# Mutating a nanobody against a Bacteroidales DUF4286 protein

A phenylalanine on a β-strand sits at the centre of this binding site, where the nanobody's binding loops, CDR1, CDR2 and CDR3, converge. It belongs to the target, a DUF4286 domain-containing protein from Bacteroidales. All structures and binding changes described here come from computational predictions, not from measurements.

Target sequence: MHLINTSFHAAKPIADAIIGDVRTILMPLMTGSSLFTDIVMAEILVEVDPDCKSFTLQGKADDLNKAMEWFQHEGQEFFNGLHRRYGQNVVYFTTPMRII

Starting nanobody: QVQLVETGGGLVQAGGSLRLSCAASGNVFSLALMGWFRQAPGKQRELVAAIDGMLITQYADSVKGRFTISRDNTKGSVYLQMNSLKPEDTAVYYCAAMDPPASLRLYDYWGRGTQVTVSS

This is the structural model for those sequences.
Amino acid sequence: MHLINTSFHAAKPIADAIIGDVRTILMPLMTGSSLFTDIVMAEILVEVDPDCKSFTLQGKADDLNKAMEWFQHEGQEFFNGLHRRYGQNVVYFTTPMRII
Amino acid sequence: QVQLVETGGGLVQAGGSLRLSCAASGNVFSLALMGWFRQAPGKQRELVAAIDGMLITQYADSVKGRFTISRDNTKGSVYLQMNSLKPEDTAVYYCAAMDPPASLRLYDYWGRGTQVTVSS
Repeated sequence: MHLINTSFHAAKPIADAIIGDVRTILMPLMTGSSLFTDIVMAEILVEVDPDCKSFTLQGKADDLNKAMEWFQHEGQEFFNGLHRRYGQNVVYFTTPMRII
Repeated sequence: QVQLVETGGGLVQAGGSLRLSCAASGNVFSLALMGWFRQAPGKQRELVAAIDGMLITQYADSVKGRFTISRDNTKGSVYLQMNSLKPEDTAVYYCAAMDPPASLRLYDYWGRGTQVTVSS
């Protein structure tokens, strides 16, 4: 079993819009794929950069290779949309982890 | 505890290609985000391309379609294939990487840079 974590770090003025996009676009796509379970979004409460809001999206996946392929195609399309709209005002990265 | 070393820079004619490599040493499995930045004389350092542990990529608009970033997570290596090079691509190219949890706007580790010069 794997835990797939996407970290988002966004400039404060645009953070709520990105949270909305994740909730209304990315999370339904992940649910519809049937590759992920226990999908949750959470705010990171430790403030490393005072100009930004940080949050995560997590999902569990049994098949890491299929999850990676999904993120490289359907996920990549969503992230390309974020970059197009917000440019350097958002940083994101996805980290695969093994549940131990 | 991570060191980054760039190779593959050099002089190339416009329209040519170069492949940059970045070798990471140390605790390479912890690197969440790796990328390439560039800085031309008198300009600010700018992101060229980035890639994460799920191989999700980002590109500057000026290089999209011409440059391809790739990553070998088992070696902690990152590569930049640079095609259809233009004189405007002339810069020092830096490899950079971030540990989790990382600062949003700051990469934790930086290489010394490799010069890329594109002649007309």

Residues are numbered sequentially along each chain, without an antibody scheme. The phenylalanine is target Phe93, and the nanobody's Ala32, Leu33, Asp52 and Met98 rest against it. CDR2 hydrogen-bonds to the backbone of its strand and reaches the neighbouring helices. Each mutant is made from the baseline, the best design so far, and compared with it.

## Aspartate 52 to threonine

Asp52 in CDR2 lies against target Phe93 and Thr94 and hydrogen-bonds to the Thr94 backbone. With threonine, predicted affinity falls sharply, and the starting design stays the baseline. The mutant has no reliable modelled pose, but a shorter, branched side chain plausibly cannot reproduce that bond.

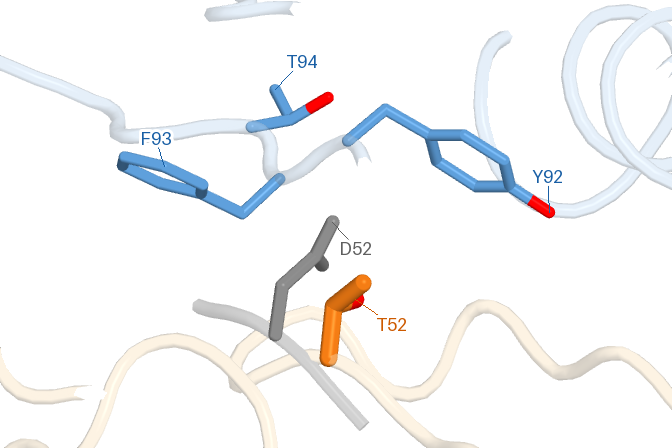
Aspartate 52 to threonine, with the old side chain gray, the new one orange, and target Tyr92, Phe93 and Thr94 blue. These views use one predicted model apiece and draw its polar contacts as dashes; the description keeps to bonds found in a majority of the models.

## Methionine 54 to phenylalanine

Met54 in CDR2 nestles among target Ile4, Ala67, Met68, Phe71, Thr94 and Pro96, while its backbone bonds to Gln72 and Thr94. The mutation is predicted to impair binding and is dropped. The resulting pose is uncertain, though this largely hydrophobic pocket may suit a flexible chain better than a rigid ring.

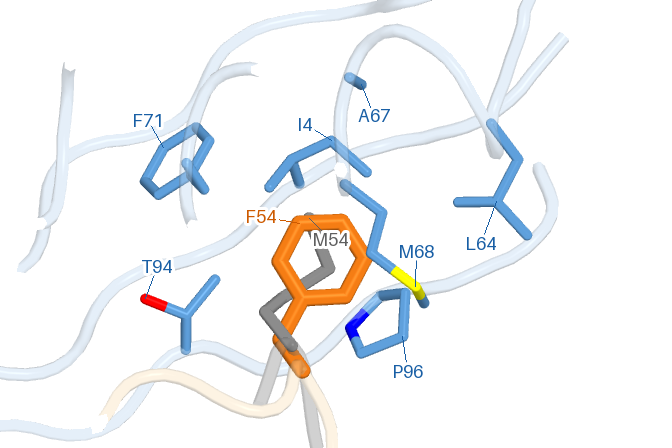
Methionine 54 to phenylalanine, among target residues including Ile4, Met68, Phe71 and Pro96.

## Glutamine 58 to valine

Gln58 in CDR2 leans on target Tyr92 and hydrogen-bonds to its backbone. Predicted affinity is much lower with valine, so glutamine stays. The mutant cannot be placed with confidence, but valine lacks both reach and an amide, which may explain the loss.

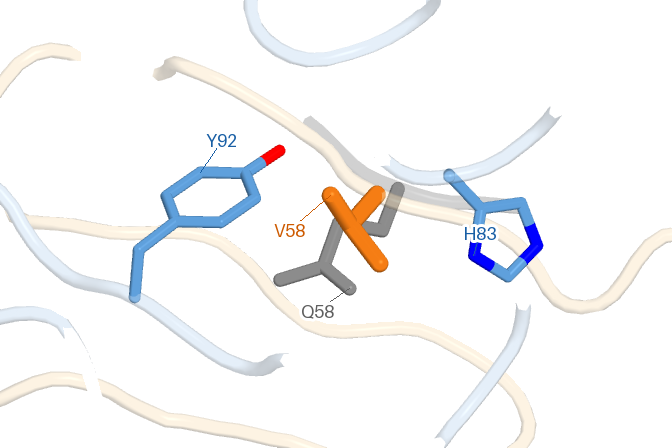
Glutamine 58 to valine, beside target His83 and Tyr92.

## Leucine 104 to proline

Leu104 in CDR3 touches the target's Cys52. Predicted affinity is about the same, and the baseline keeps leucine. Proline adds contacts with target His9, Asn89, Val90 and Val91, and other CDR3 residues gain packing too. CDR2, however, loses the Gly53 backbone bond to target Thr94 and the Leu55 contact with target Gln72, so gains and losses may cancel.

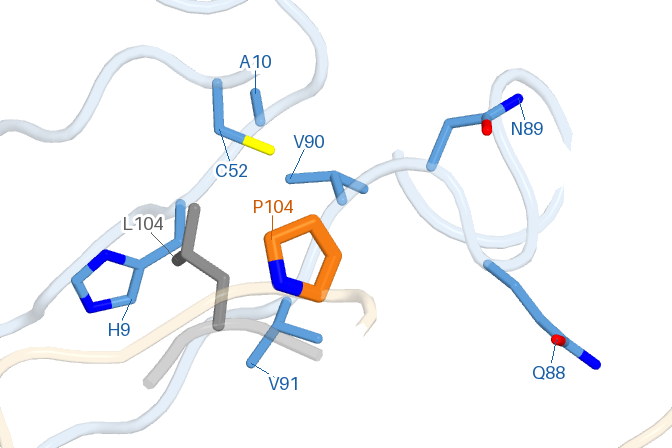
Leucine 104 to proline, with target residues including His9, Cys52 and Val91.

## Threonine 57 to asparagine

Thr57 in CDR2 hydrogen-bonds to target Gln76 through both backbone and side chain. Predicted affinity holds roughly steady, and the mutation is not kept. Asparagine retains only the backbone bond, and the nanobody also loses its Gln58 bond to target Tyr92 and its Met98 contact with Phe93. New CDR3 contacts with target Ala11, Val48 and Asp49 may compensate.

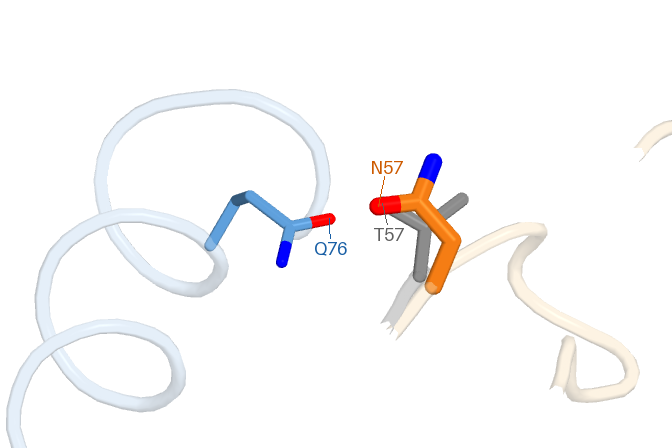
Threonine 57 to asparagine, next to target Gln76.

## Proline 100 to glycine and leucine 104 to isoleucine

In CDR3, Pro100 has no consistent target partner, while Leu104 touches target Cys52. Predicted affinity rises, and the double mutant becomes the baseline.

Gly100 only grazes target Phe93, but Ile104 settles against target His9, Ile44, Val46 and Val48. The nanobody's Pro101 now meets target Thr95 and Met97, and its Leu106 meets His9. Glycine may free the loop to bring isoleucine onto a hydrophobic patch, although neither mutation can be credited alone.

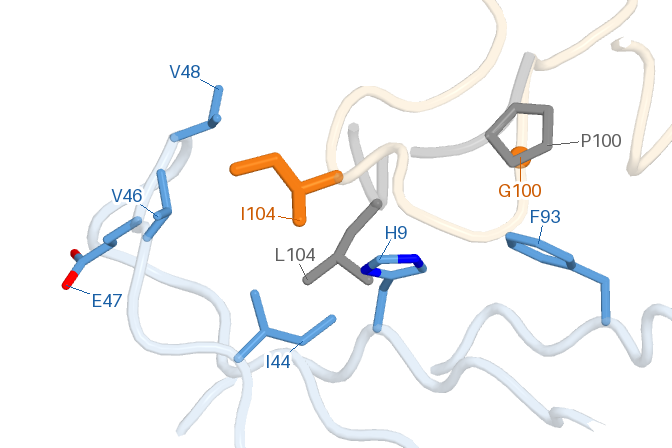
Proline 100 to glycine and leucine 104 to isoleucine, with the old binder overlaid on the new pose near target His9, Ile44, Val46, Val48 and Phe93.

## Glycine 53 to leucine

In this baseline, Gly53 in CDR2 only brushes target Met68, Thr94 and Pro96. Leucine is predicted to improve binding and is carried forward. It makes similarly faint contacts, now including target Thr95. In CDR3, Met98 gains target His9 while Pro101 loses target Met97. These changes do not clearly explain the gain; leucine might restrain the loop or loosely cover nonpolar surface.

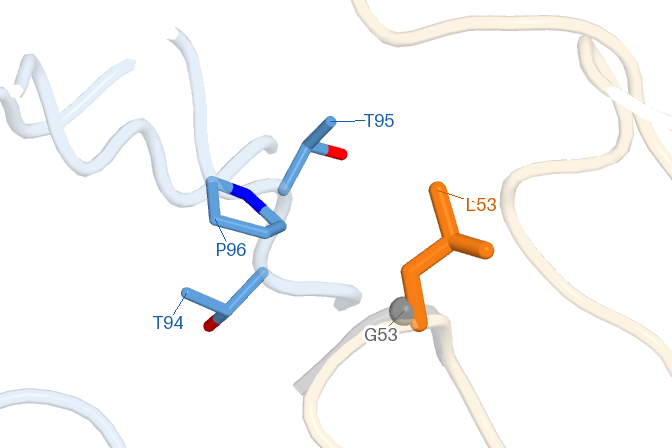
Glycine 53 to leucine, near target Thr94, Thr95 and Pro96.

## Alanine 32 to valine

Ala32 in CDR1 sits against target Phe93. The mutation leaves predicted affinity essentially unchanged, so alanine remains. Valine touches the same ring, while CDR3 loses the Met98 contact with target His9 and the Ile104 contacts with target Ile44 and Val46. The added bulk seems to offer no net benefit.

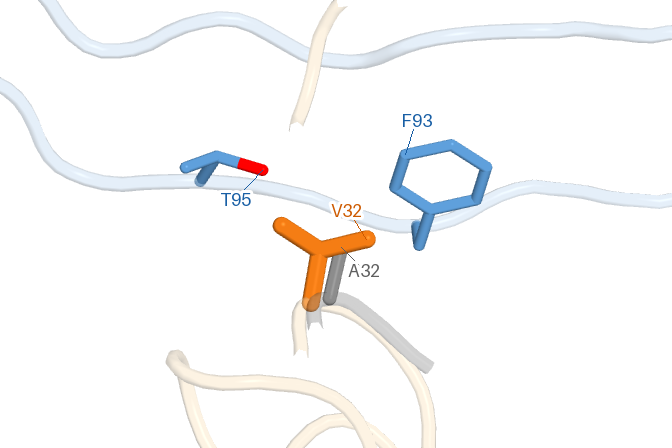
Alanine 32 to valine, beside target Phe93 and Thr95.

## Leucine 33 to isoleucine and proline 101 to glycine

Leu33 in CDR1 contacts target Phe93; Pro101 in CDR3 rests on target Thr95 and bonds through its backbone to target Ser7. Predicted affinity decreases, and neither mutation is kept.

Ile33 still reaches Phe93, but Gly101 merely skims target His9. Ile104 trades target Ile44 and Val46 for Cys52, and Met98 leaves His9. Proline may help shape CDR3, though the change at 33 could also contribute.

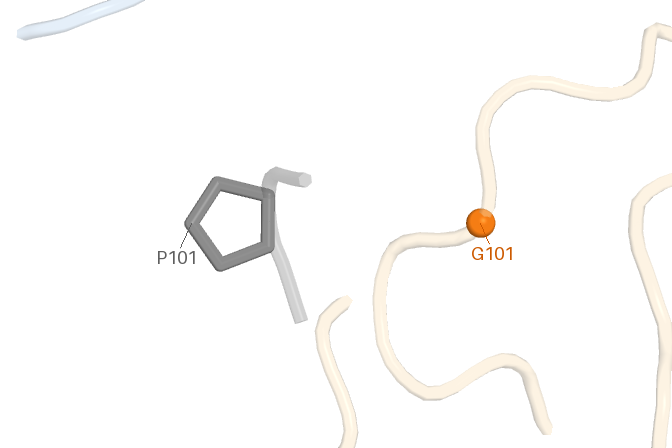
Proline 101 to glycine, with the old binder overlaid on the new pose and no target residue close enough to draw.

## Threonine 57 to glycine

The nanobody's Thr57 still holds target Gln76 by backbone and side chain. Predicted affinity falls steeply with glycine, and threonine stays. Only the backbone bond survives. Asparagine loses the side-chain bond on the starting design without a similar penalty, so added flexibility in CDR2 may be part of the cost here.

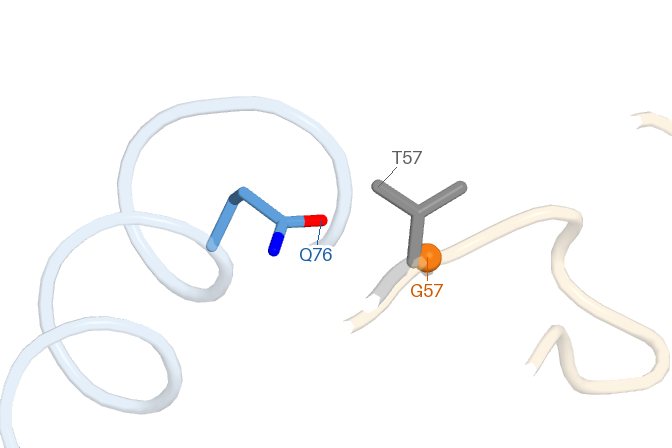
Threonine 57 to glycine, next to target Gln76.

## Glycine 100 to alanine

Gly100 in CDR3 makes only glancing contact with target Phe93. Predicted affinity is lower with alanine, leaving the baseline as it is. Alanine touches the ring just as lightly, and nearby Met98 loses target His9. The loop may favor a backbone shape that glycine adopts more easily.

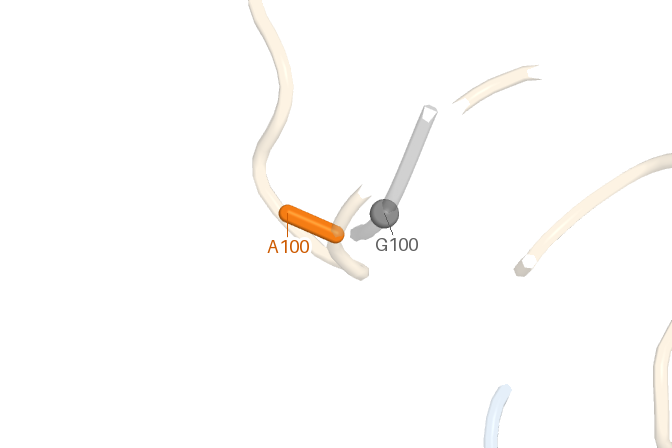
Glycine 100 to alanine, with no target residue near enough to show.

## Leucine 33 to glutamate and threonine 57 to asparagine

The nanobody's Leu33 lies on target Phe93, and its Thr57 bonds to target Gln76. Together the mutations are predicted to impair binding severely, and both are discarded.

Glu33 still touches Phe93, Asn57 keeps only the backbone bond, and Met98 loses target His9. Asparagine alone is roughly neutral on the starting design, which casts suspicion on a negative charge beside the ring. The baseline has since changed, however, so this remains an inference.

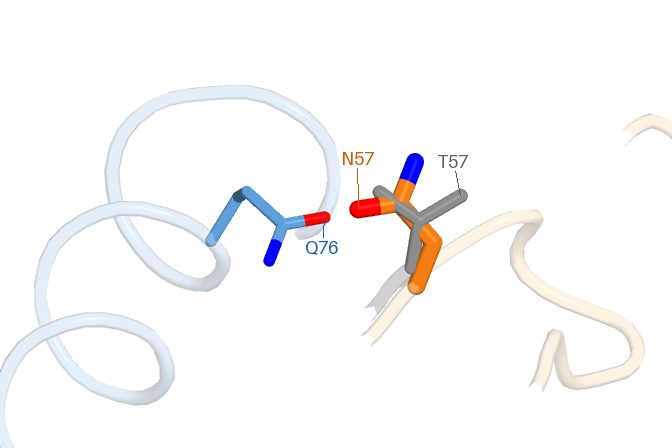
Threonine 57 to asparagine in the double mutant, beside target Gln76.

## Leucine 53 to asparagine

Leu53 in CDR2 lightly touches target Met68, Thr94, Thr95 and Pro96. Predicted affinity falls, so leucine is retained. Asparagine brushes the same residues, leaving the result unexplained by contacts. A polar amide may be less suited to this fairly nonpolar surface.

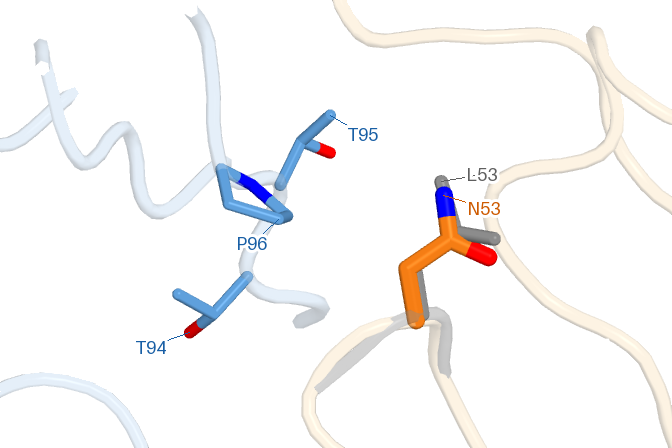
Leucine 53 to asparagine, near target Thr94, Thr95 and Pro96.

## Leucine 53 to tyrosine and glutamine 58 to leucine

In CDR2, Leu53 skims the surface around target Pro96, while Gln58 contacts target Tyr92 and bonds to its backbone. Predicted affinity is far lower, and the baseline stands.

Tyr53 presses on Pro96, and Leu58 contacts target His83 and Tyr92 without the hydrogen bond. In the framework, Asp61 gains a bond to His83 and Leu47 loses packing with target Gln88; in CDR3, Met98 and Ile104 lose target His9. Removing the amide is a plausible cause, as with valine at 58, but tyrosine's bulk may also matter.

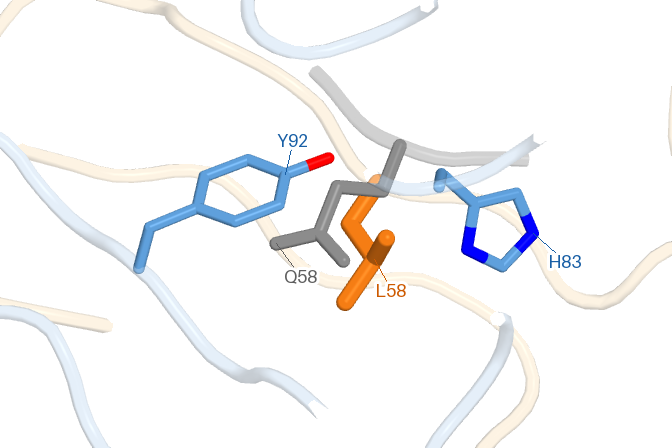
Glutamine 58 to leucine, beside target His83 and Tyr92.

## Aspartate 52 to threonine on the current baseline

The nanobody's Asp52, now next to Leu53, still contacts target Phe93 and Thr94 and bonds to the Thr94 backbone. Predicted affinity decreases greatly, and aspartate stays. Again no dependable pose emerges. The same result in both backgrounds suggests that aspartate's shape or bonding matters here.

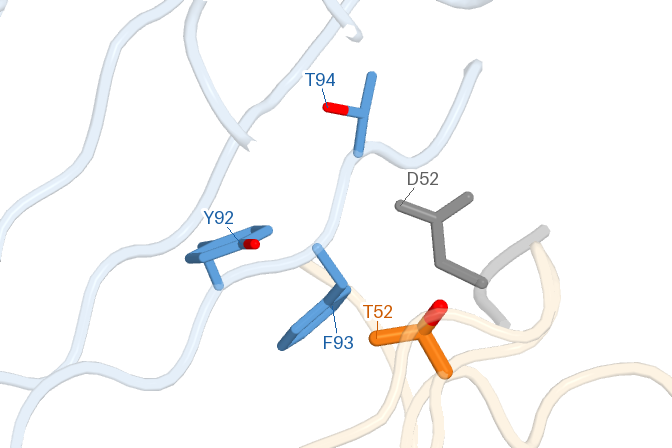
Aspartate 52 to threonine, with target Tyr92, Phe93 and Thr94.

## Leucine 33 to arginine

Leu33 in CDR1 has target Phe93 as its partner. With arginine, predicted affinity increases, and this mutant becomes the baseline.

Arg33 keeps Phe93, adds target Val91 and hydrogen-bonds to the Tyr92 backbone. In CDR2, Ile56 gains target Tyr92, and Gln58 touches and bonds to target His83, while Met98 in CDR3 loses target His9. Arginine's hydrocarbon stem probably preserves the packing while its tip reaches a backbone carbonyl.

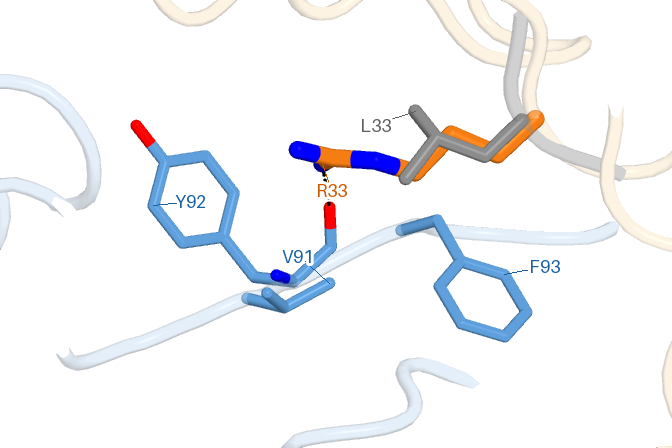
Leucine 33 to arginine, beside target Val91, Tyr92 and Phe93.

## The resulting design

The best design combines leucine 33 to arginine, glycine 53 to leucine, proline 100 to glycine and leucine 104 to isoleucine. Its predicted affinity is much higher than the starting nanobody's, and its interface is modelled with moderate confidence.

Final sequence: QVQLVETGGGLVQAGGSLRLSCAASGNVFSLARMGWFRQAPGKQRELVAAIDLMLITQYADSVKGRFTISRDNTKGSVYLQMNSLKPEDTAVYYCAAMDGPASIRLYDYWGRGTQVTVSS

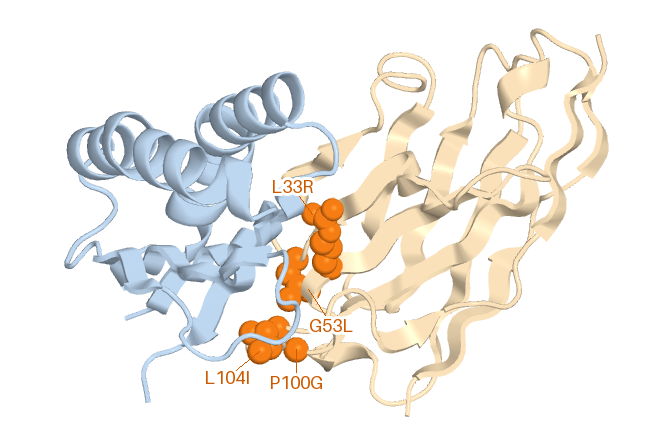
The final complex, with the target pale blue, the binder pale orange and side chains that differ from the start as orange spheres.

## What this target wants from a binder

The predictions favor a binder that surrounds target Phe93 and hydrogen-bonds to the backbone along its strand. CDR2 carries much of this interface. It does best with aspartate at 52 bonding to target Thr94, flexible methionine at 54 in the hydrophobic pocket, and threonine at 57 facing target Gln76. Glutamine at 58 supplies an amide that, in the final model, bonds to target His83 and the backbones of Gly87 and Val90. Leucine is favored at 53, although its contacts are slight.

In CDR1, a small residue suffices at 32, and arginine at 33 offers both packing and a hydrogen bond. In CDR3, the favored combination is Gly100, Pro101 and Ile104, with the isoleucine on the patch formed by target His9, Ile44, Val46 and Val48.

The predictions argue against threonine at 52, asparagine at 53, phenylalanine at 54, glycine at 57, valine at 58 and alanine at 100. They also disfavor the pairs Ile33 with Gly101, Glu33 with Asn57, and Tyr53 with Leu58. Extra contacts at one position need not raise predicted affinity, so each gain should be weighed against what the rest of the interface gives up.